User: The target is a bacterial CENP-V/GFA domain-containing protein, or one domain of it: MVASISGSIQGDECIESYFFCQHCGVYTVEVYWDMFSGDEKASVHGPVSKAEGDAQVELIGQCSRPWDKKCRCPAHLSYFGESLD

The starting nanobody is: QVQLVESGGGLVQAGGSLRLSCAASRRTVNNYNMAWFRQAPGKEREFVAKIRANNGAPTYGDSVKGRFTISRDKGKNTVYLQMDSLKPEDTAVYYCAASTLRIDTTRESFYDYWGQGTQVTVSS

Modelled complex:
Amino acid sequence: MVASISGSIQGDECIESYFFCQHCGVYTVEVYWDMFSGDEKASVHGPVSKAEGDAQVELIGQCSRPWDKKCRCPAHLSYFGESLD
Amino acid sequence: QVQLVESGGGLVQAGGSLRLSCAASRRTVNNYNMAWFRQAPGKEREFVAKIRANNGAPTYGDSVKGRFTISRDKGKNTVYLQMDSLKPEDTAVYYCAASTLRIDTTRESFYDYWGQGTQVTVSS
Repeated sequence: MVASISGSIQGDECIESYFFCQHCGVYTVEVYWDMFSGDEKASVHGPVSKAEGDAQVELIGQCSRPWDKKCRCPAHLSYFGESLD
Repeated sequence: QVQLVESGGGLVQAGGSLRLSCAASRRTVNNYNMAWFRQAPGKEREFVAKIRANNGAPTYGDSVKGRFTISRDKGKNTVYLQMDSLKPEDTAVYYCAASTLRIDTTRESFYDYWGQGTQVTVSS
């Protein structure tokens, strides 16, 4: 895992985790949602290009508390958008 | 579970317009990247338009650019597809889709939730 960021959007918790394959030169992204209703959703997406993945990893790296779903730093707002709790 | 319900399809003459709606359950339009895909008989499903969750930025497939407009109403939790200057080749079942992934993508395999589709038929 190269980077991970957690956010809360209108009571739903989201965790997105970035994995880089050195041999393949691409990322996979693990997405986890914990819905306010109690429902959970996990998915794995890929391949994500190195350029796209690197940009997101760099953005996440600008946050000192990427694991904090309550963080509202510029990086969190940029990643999750205006609906971030 | 996220539920997506399309409406607004129908029969229209070439050159006409239609507006499709996708009503989403919960707060889906705020949380997820939303897109429209379409499938004509005997063809693979193709990307039509998407709207990015975090900033509302639209992207269009080459075949519809300049004719279709995607938009959203976050208060109504609804995504729209305004289709202008319709052609017979726009005839298809149109699907609303949502992706839990925040990365901007046109690949259908990245979309986790799908509606049942609405038929659009454009007569010549």

Where do they meet?

Advisor: With each chain numbered sequentially, the binder's CDR3 lies across target strands carrying Glu16, Val31, Trp33 and His45, while CDR1 reaches target Ile9, Gln10 and Asp12. All structures and binding outcomes here are computer predictions, not measurements. Each round builds on the reference, the best design so far.

User: Would p.Arg107Ser with p.Tyr113Arg be a step backward?

Advisor: Yes, predicted binding worsens sharply. In CDR3, Arg107 hydrogen-bonds to the target's Pro47 backbone, and Tyr113 rests against target Lys41. Serine may be too short and arginine may repel the lysine, but the variant has no reliable pose to check.

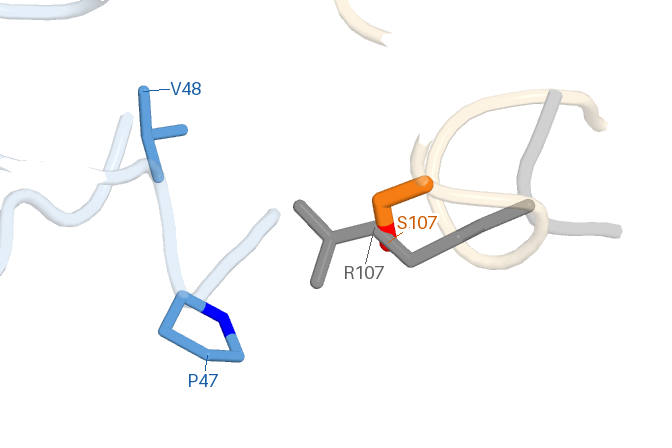
The p.Arg107Ser site, with the old side chain gray, the new one orange, and target Pro47 and Val48 blue. Each close-up shows one of several predicted models, with close polar atoms joined by dashes; a bond that most other predictions lack is treated as absent in the text.

User: Is binding preserved, improved or reduced following p.Tyr32Ile and p.Asp112Thr?

Advisor: Reduced, in the prediction. Binder Tyr32 in CDR1 contacts target Trp33, and binder Asp112 in CDR3 contacts target Lys41. The new pose is uncertain, but losing an aromatic face or a negative charge beside lysine could matter.

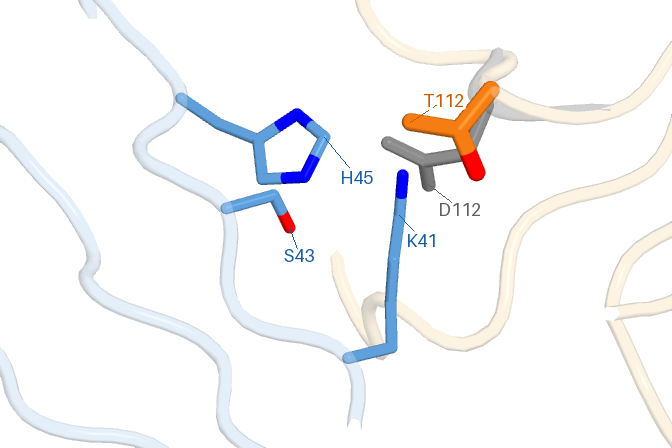
The p.Asp112Thr substitution overlaid on the reference pose, near target Lys41, Ser43 and His45.

User: In which direction do p.Ser99Leu and p.Tyr113Ile push binding?

Advisor: Downward, as modelled, with no dependable pose. CDR3's Ser99 only grazes target His45. Leucine might crowd that spot, or isoleucine might poorly replace the tyrosine ring against target Lys41.

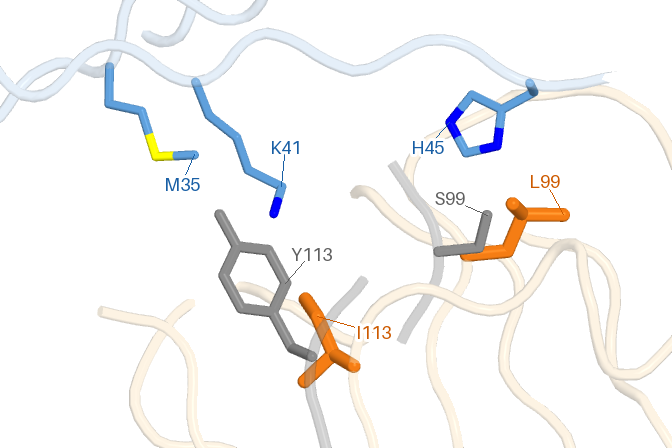
The p.Ser99Leu and p.Tyr113Ile sites with target Met35, Lys41 and His45.

User: Does binding get worse or better with p.Asn54Asp and p.Asp112Glu?

Advisor: Worse, by prediction. CDR2's Asn54 hydrogen-bonds to the target's Ser78 backbone and touches its Phe80. Aspartate lacks asparagine's hydrogen-bond donor, and glutamate lengthens the side chain beside target Lys41. Without a trustworthy pose, either could be responsible.

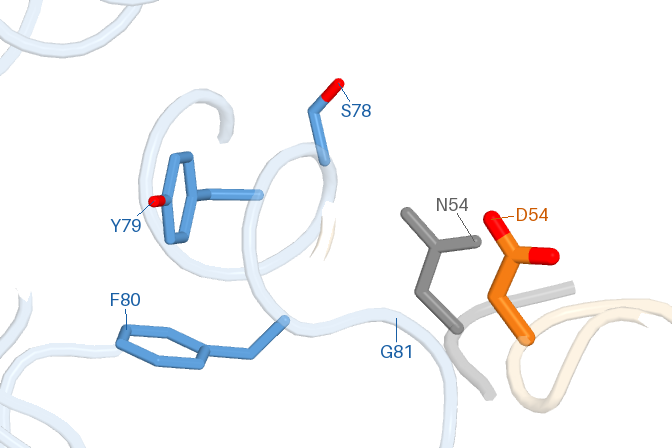
The p.Asn54Asp site beside target Ser78, Tyr79 and Phe80.

User: Is p.Arg27Leu with p.Arg102Val likely to strengthen binding?

Advisor: No, it is expected to weaken it greatly. CDR1's Arg27 forms a salt bridge with target Asp12, while CDR3's Arg102 lies against target Glu16, Tyr79 and Phe80. No clear pose emerges, but shorter, nonpolar side chains cannot reproduce arginine's charge or reach.

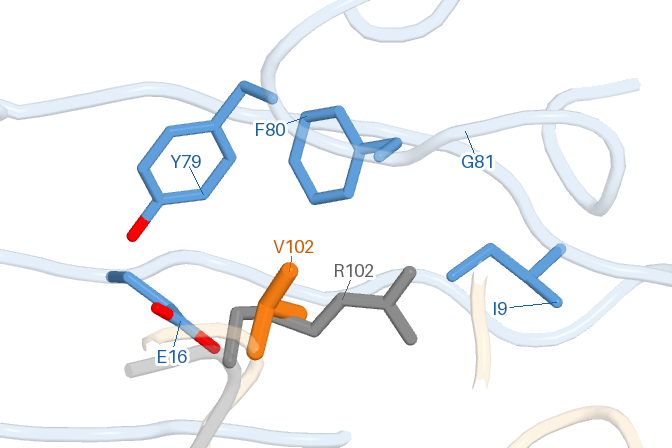
The p.Arg102Val site among target Glu16, Tyr79 and Phe80.

User: Quick question: do p.Asp104Tyr and p.Arg107Ser improve binding?

Advisor: No, computed binding is far worse, so the starting design remains the reference. CDR3's Asp104 only brushes target Glu52, and the variant's placement is unresolved. A second steep drop with binder Ser107 suggests that arginine's bond to target Pro47 matters, though neither round isolates it.

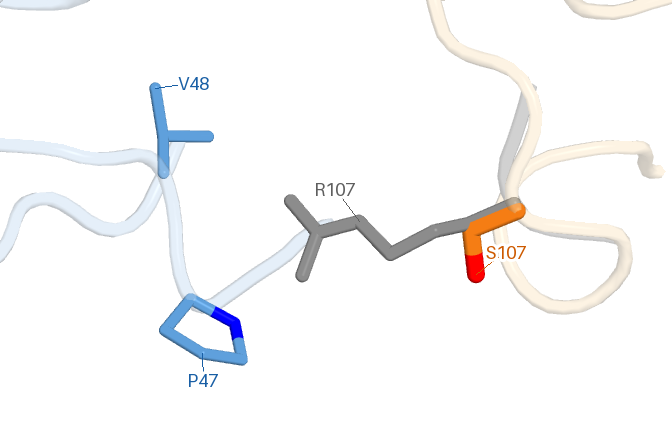
The p.Arg107Ser substitution overlaid on the reference pose, near target Pro47 and Val48.

User: Would p.Arg26Gln with p.Leu101Val be a step backward?

Advisor: No, a predicted step forward, and this becomes the reference. In CDR1, Gln26 trades arginine's hydrogen bond to target Ser37 for glancing contacts. In CDR3, Val101 keeps leucine's contacts with target Val29, Val31 and His45. Valine may fit these strands more comfortably, but the contacts don't explain the gain.

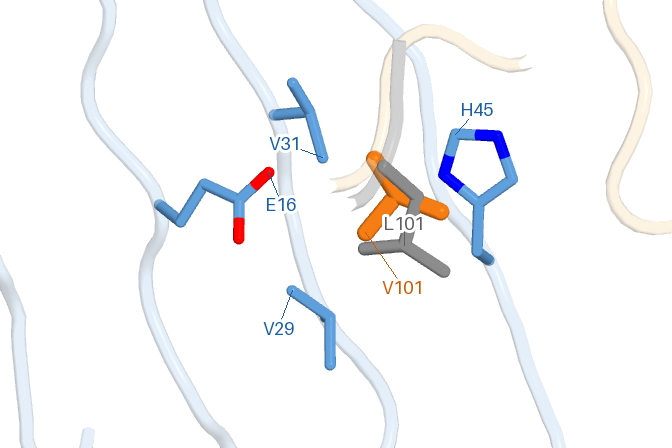
The p.Leu101Val site against target Val29, Val31 and His45.

User: Is binding preserved, improved or reduced following p.Asn31Leu and p.Tyr113Trp?

Advisor: Reduced, as computed. CDR1's Asn31 hydrogen-bonds to the target's Asp12 and Ile9 backbone and touches its Trp33; leucine keeps only packing against Ile9. Binder Trp113 still meets target Lys41. The lost bonds may outweigh salt bridges gained between framework Arg72 and Lys74 and target Glu82.

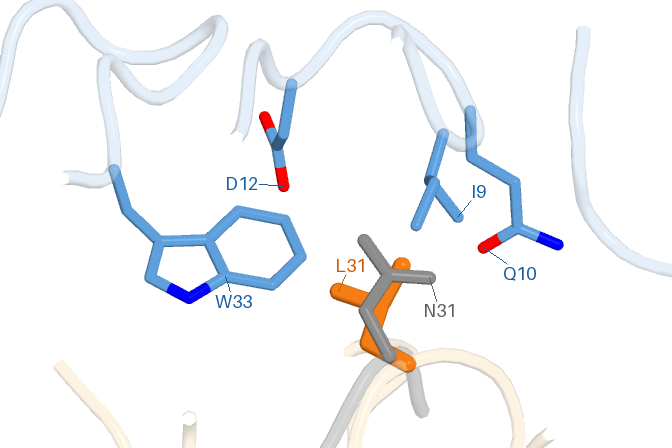
The p.Asn31Leu site with target Ile9, Asp12 and Trp33.

User: In which direction do p.Thr100Arg and p.Ile103Trp push binding?

Advisor: Steeply downward, in the prediction. CDR3's Thr100 hydrogen-bonds to target Ser43 and, through its backbone, to target Trp33. Binder Ile103 leans on target Tyr18. Both replacements are bulkier, so crowding is plausible, though no settled pose confirms it.

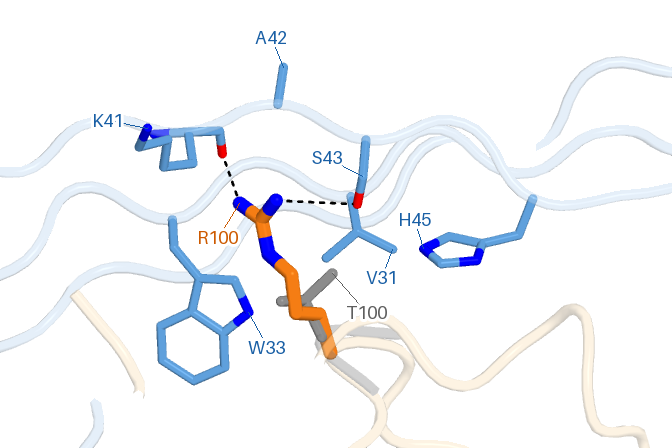
The p.Thr100Arg site near target Trp33, Lys41 and Ser43.

User: Does binding get worse or better with p.Arg102Ile and p.Tyr113Glu?

Advisor: Much worse, as modelled, and the pose is uncertain. Isoleucine cannot supply the side-chain hydrogen bond from binder Arg102 to the target's Phe80 backbone. Glutamate could attract target Lys41, but sacrifices the ring resting there.

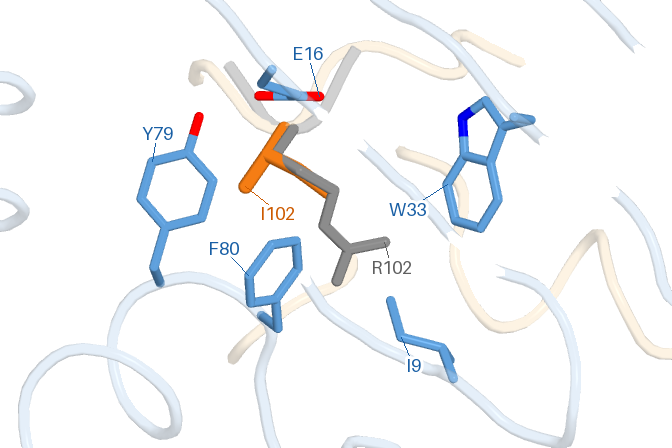
The p.Arg102Ile site with target Glu16, Tyr79 and Phe80.

User: Is p.Asn54Tyr with p.Val101Ile likely to strengthen binding?

Advisor: No, predicted binding falls heavily. Tyrosine may disrupt binder Asn54's bond to the target's Ser78 backbone, and isoleucine may fit awkwardly against target Val31 and His45. With no reliable pose, both remain guesses.

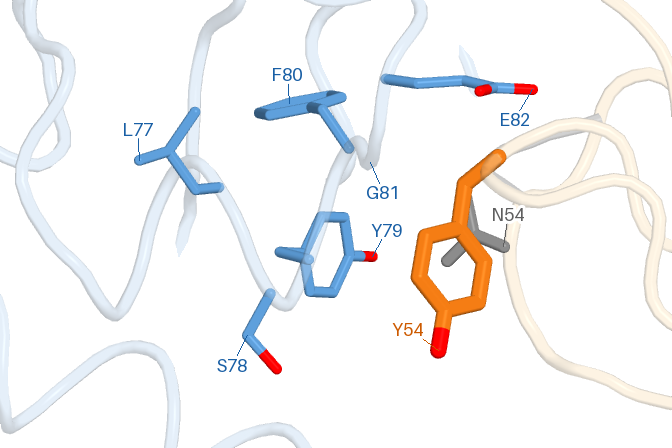
The p.Asn54Tyr site beside target Ser78, Tyr79 and Phe80.

User: Quick question: do p.Ile103Leu and p.Thr106Ser improve binding?

Advisor: Yes, computed binding goes up, making this the reference. Binder Leu103 settles against target Val48 and Gln56 instead of Tyr18, perhaps because its branching suits that surface. CDR3 position 106 makes no lasting contact before or after. Binder Tyr32 also gains contact with target Met35.

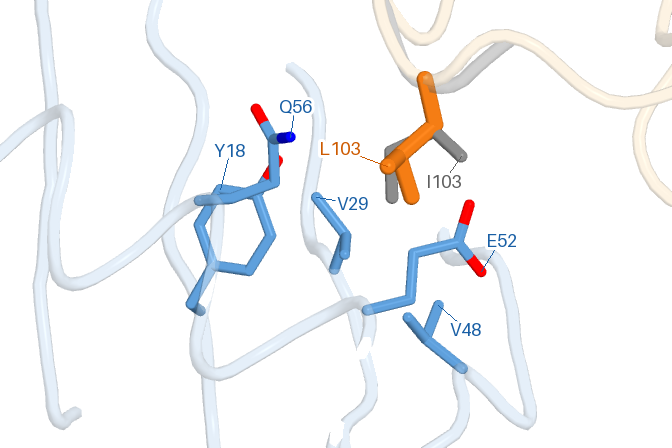
The p.Ile103Leu site among target Tyr18, Val48 and Gln56.

User: Would p.Thr100Ile with p.Phe110Ser be a step backward?

Advisor: Yes, predicted binding worsens. Binder Ile100 spreads across the strands but loses threonine's hydrogen bond to target Ser43, which binder Asp112 picks up. CDR3's Phe110 covers target His45, Gly46 and Val48, whereas serine scarcely reaches His45. Losing that aromatic cover may be costly.

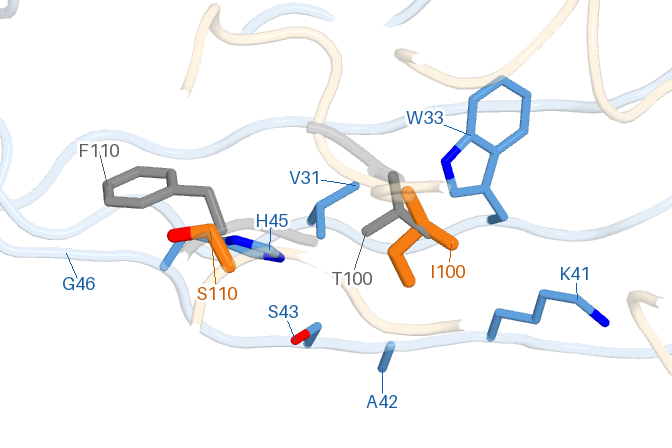
The p.Thr100Ile and p.Phe110Ser sites with target Trp33, Ser43 and His45.

User: Is binding preserved, improved or reduced following p.Thr28Ser and p.Tyr32Phe?

Advisor: Improved, as modelled, and both substitutions join the reference. CDR1's Thr28 has no stable contact, but Ser28 hydrogen-bonds to target Asp12 and touches target Met35. Binder Phe32 keeps the packing against target Trp33 and Met35, so the hydroxyl seems dispensable.

The loop appears to resettle: binder Gln1, Val2 and Gln26 engage target Asp39, Met35 and Ser37, respectively. Meanwhile, binder Arg27 loses its salt bridge, and binder Asn30 and Phe110 lose hydrogen bonds.

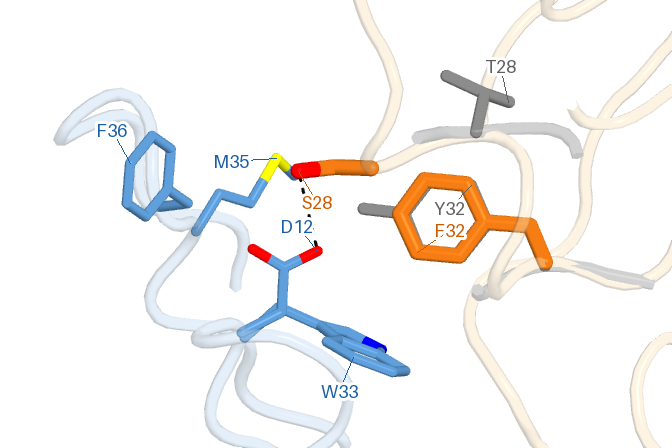
The p.Thr28Ser and p.Tyr32Phe sites with target Asp12, Trp33 and Met35.

User: In which direction do p.Asn31Phe and p.Val101Tyr push binding?

Advisor: Far downward, by prediction. Binder Tyr101 gains a hydrogen bond to target Glu52 but leaves target Val31. Binder Phe31 loses asparagine's contacts with target Asp12 and Trp33, and binder Gln26 and Ser28 lose hydrogen bonds too. The added rings may displace CDR1.

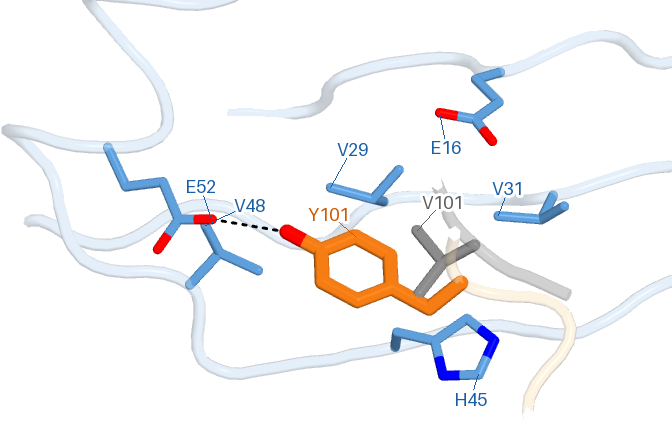
The p.Val101Tyr site with target Val31, His45 and Glu52.

User: Does binding get worse or better with p.Phe32Leu and p.Tyr113Lys?

Advisor: Much worse, as computed. Leucine removes the ring against target Trp33 and Met35, and lysine brings a like charge toward target Lys41. Either could hurt, though the pose is too uncertain to tell.

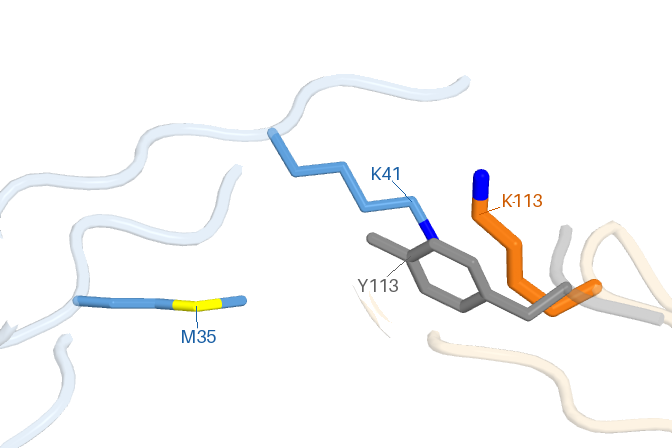
The p.Tyr113Lys site near target Met35 and Lys41.

User: Which design comes out best?

Advisor: The one carrying p.Arg26Gln, p.Thr28Ser, p.Tyr32Phe, p.Leu101Val, p.Ile103Leu and p.Thr106Ser. It is predicted to bind far better than the start, with a confidently modelled interface.

Its sequence is: QVQLVESGGGLVQAGGSLRLSCAASQRSVNNFNMAWFRQAPGKEREFVAKIRANNGAPTYGDSVKGRFTISRDKGKNTVYLQMDSLKPEDTAVYYCAASTVRLDTSRESFYDYWGQGTQVTVSS

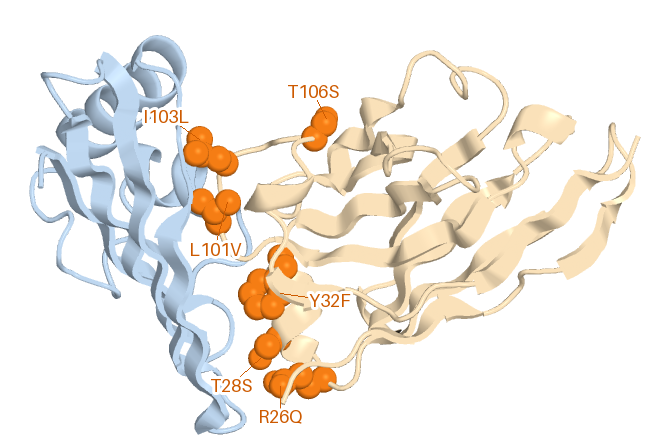
The whole complex, with the target pale blue, the binder pale orange and substituted side chains as orange spheres.

User: What does this target want from a binder?

Advisor: The substitutions come in pairs, so individual preferences are inferences. In CDR1, the predictions favor small polar residues, Ser28 and Asn31, bonding to target Asp12, and an aromatic ring at 32 against target Trp33 and Met35. In CDR2, they favor Asn54 beside the target's Ser78 backbone.

In CDR3, they favor Thr100 bonding to target Ser43, with hydrophobic Val101, Leu103 and Phe110 covering the target's Val31, His45 and Val48 patch. Binder Arg102 and Arg107 reach the target's backbone, while binder Asp112 and Tyr113 flank its Lys41.

The predictions argue against extra bulk at binder positions 31, 100 and 101, shortening those two arginines, removing the rings at 32 and 110, or placing positive charge beside target Lys41.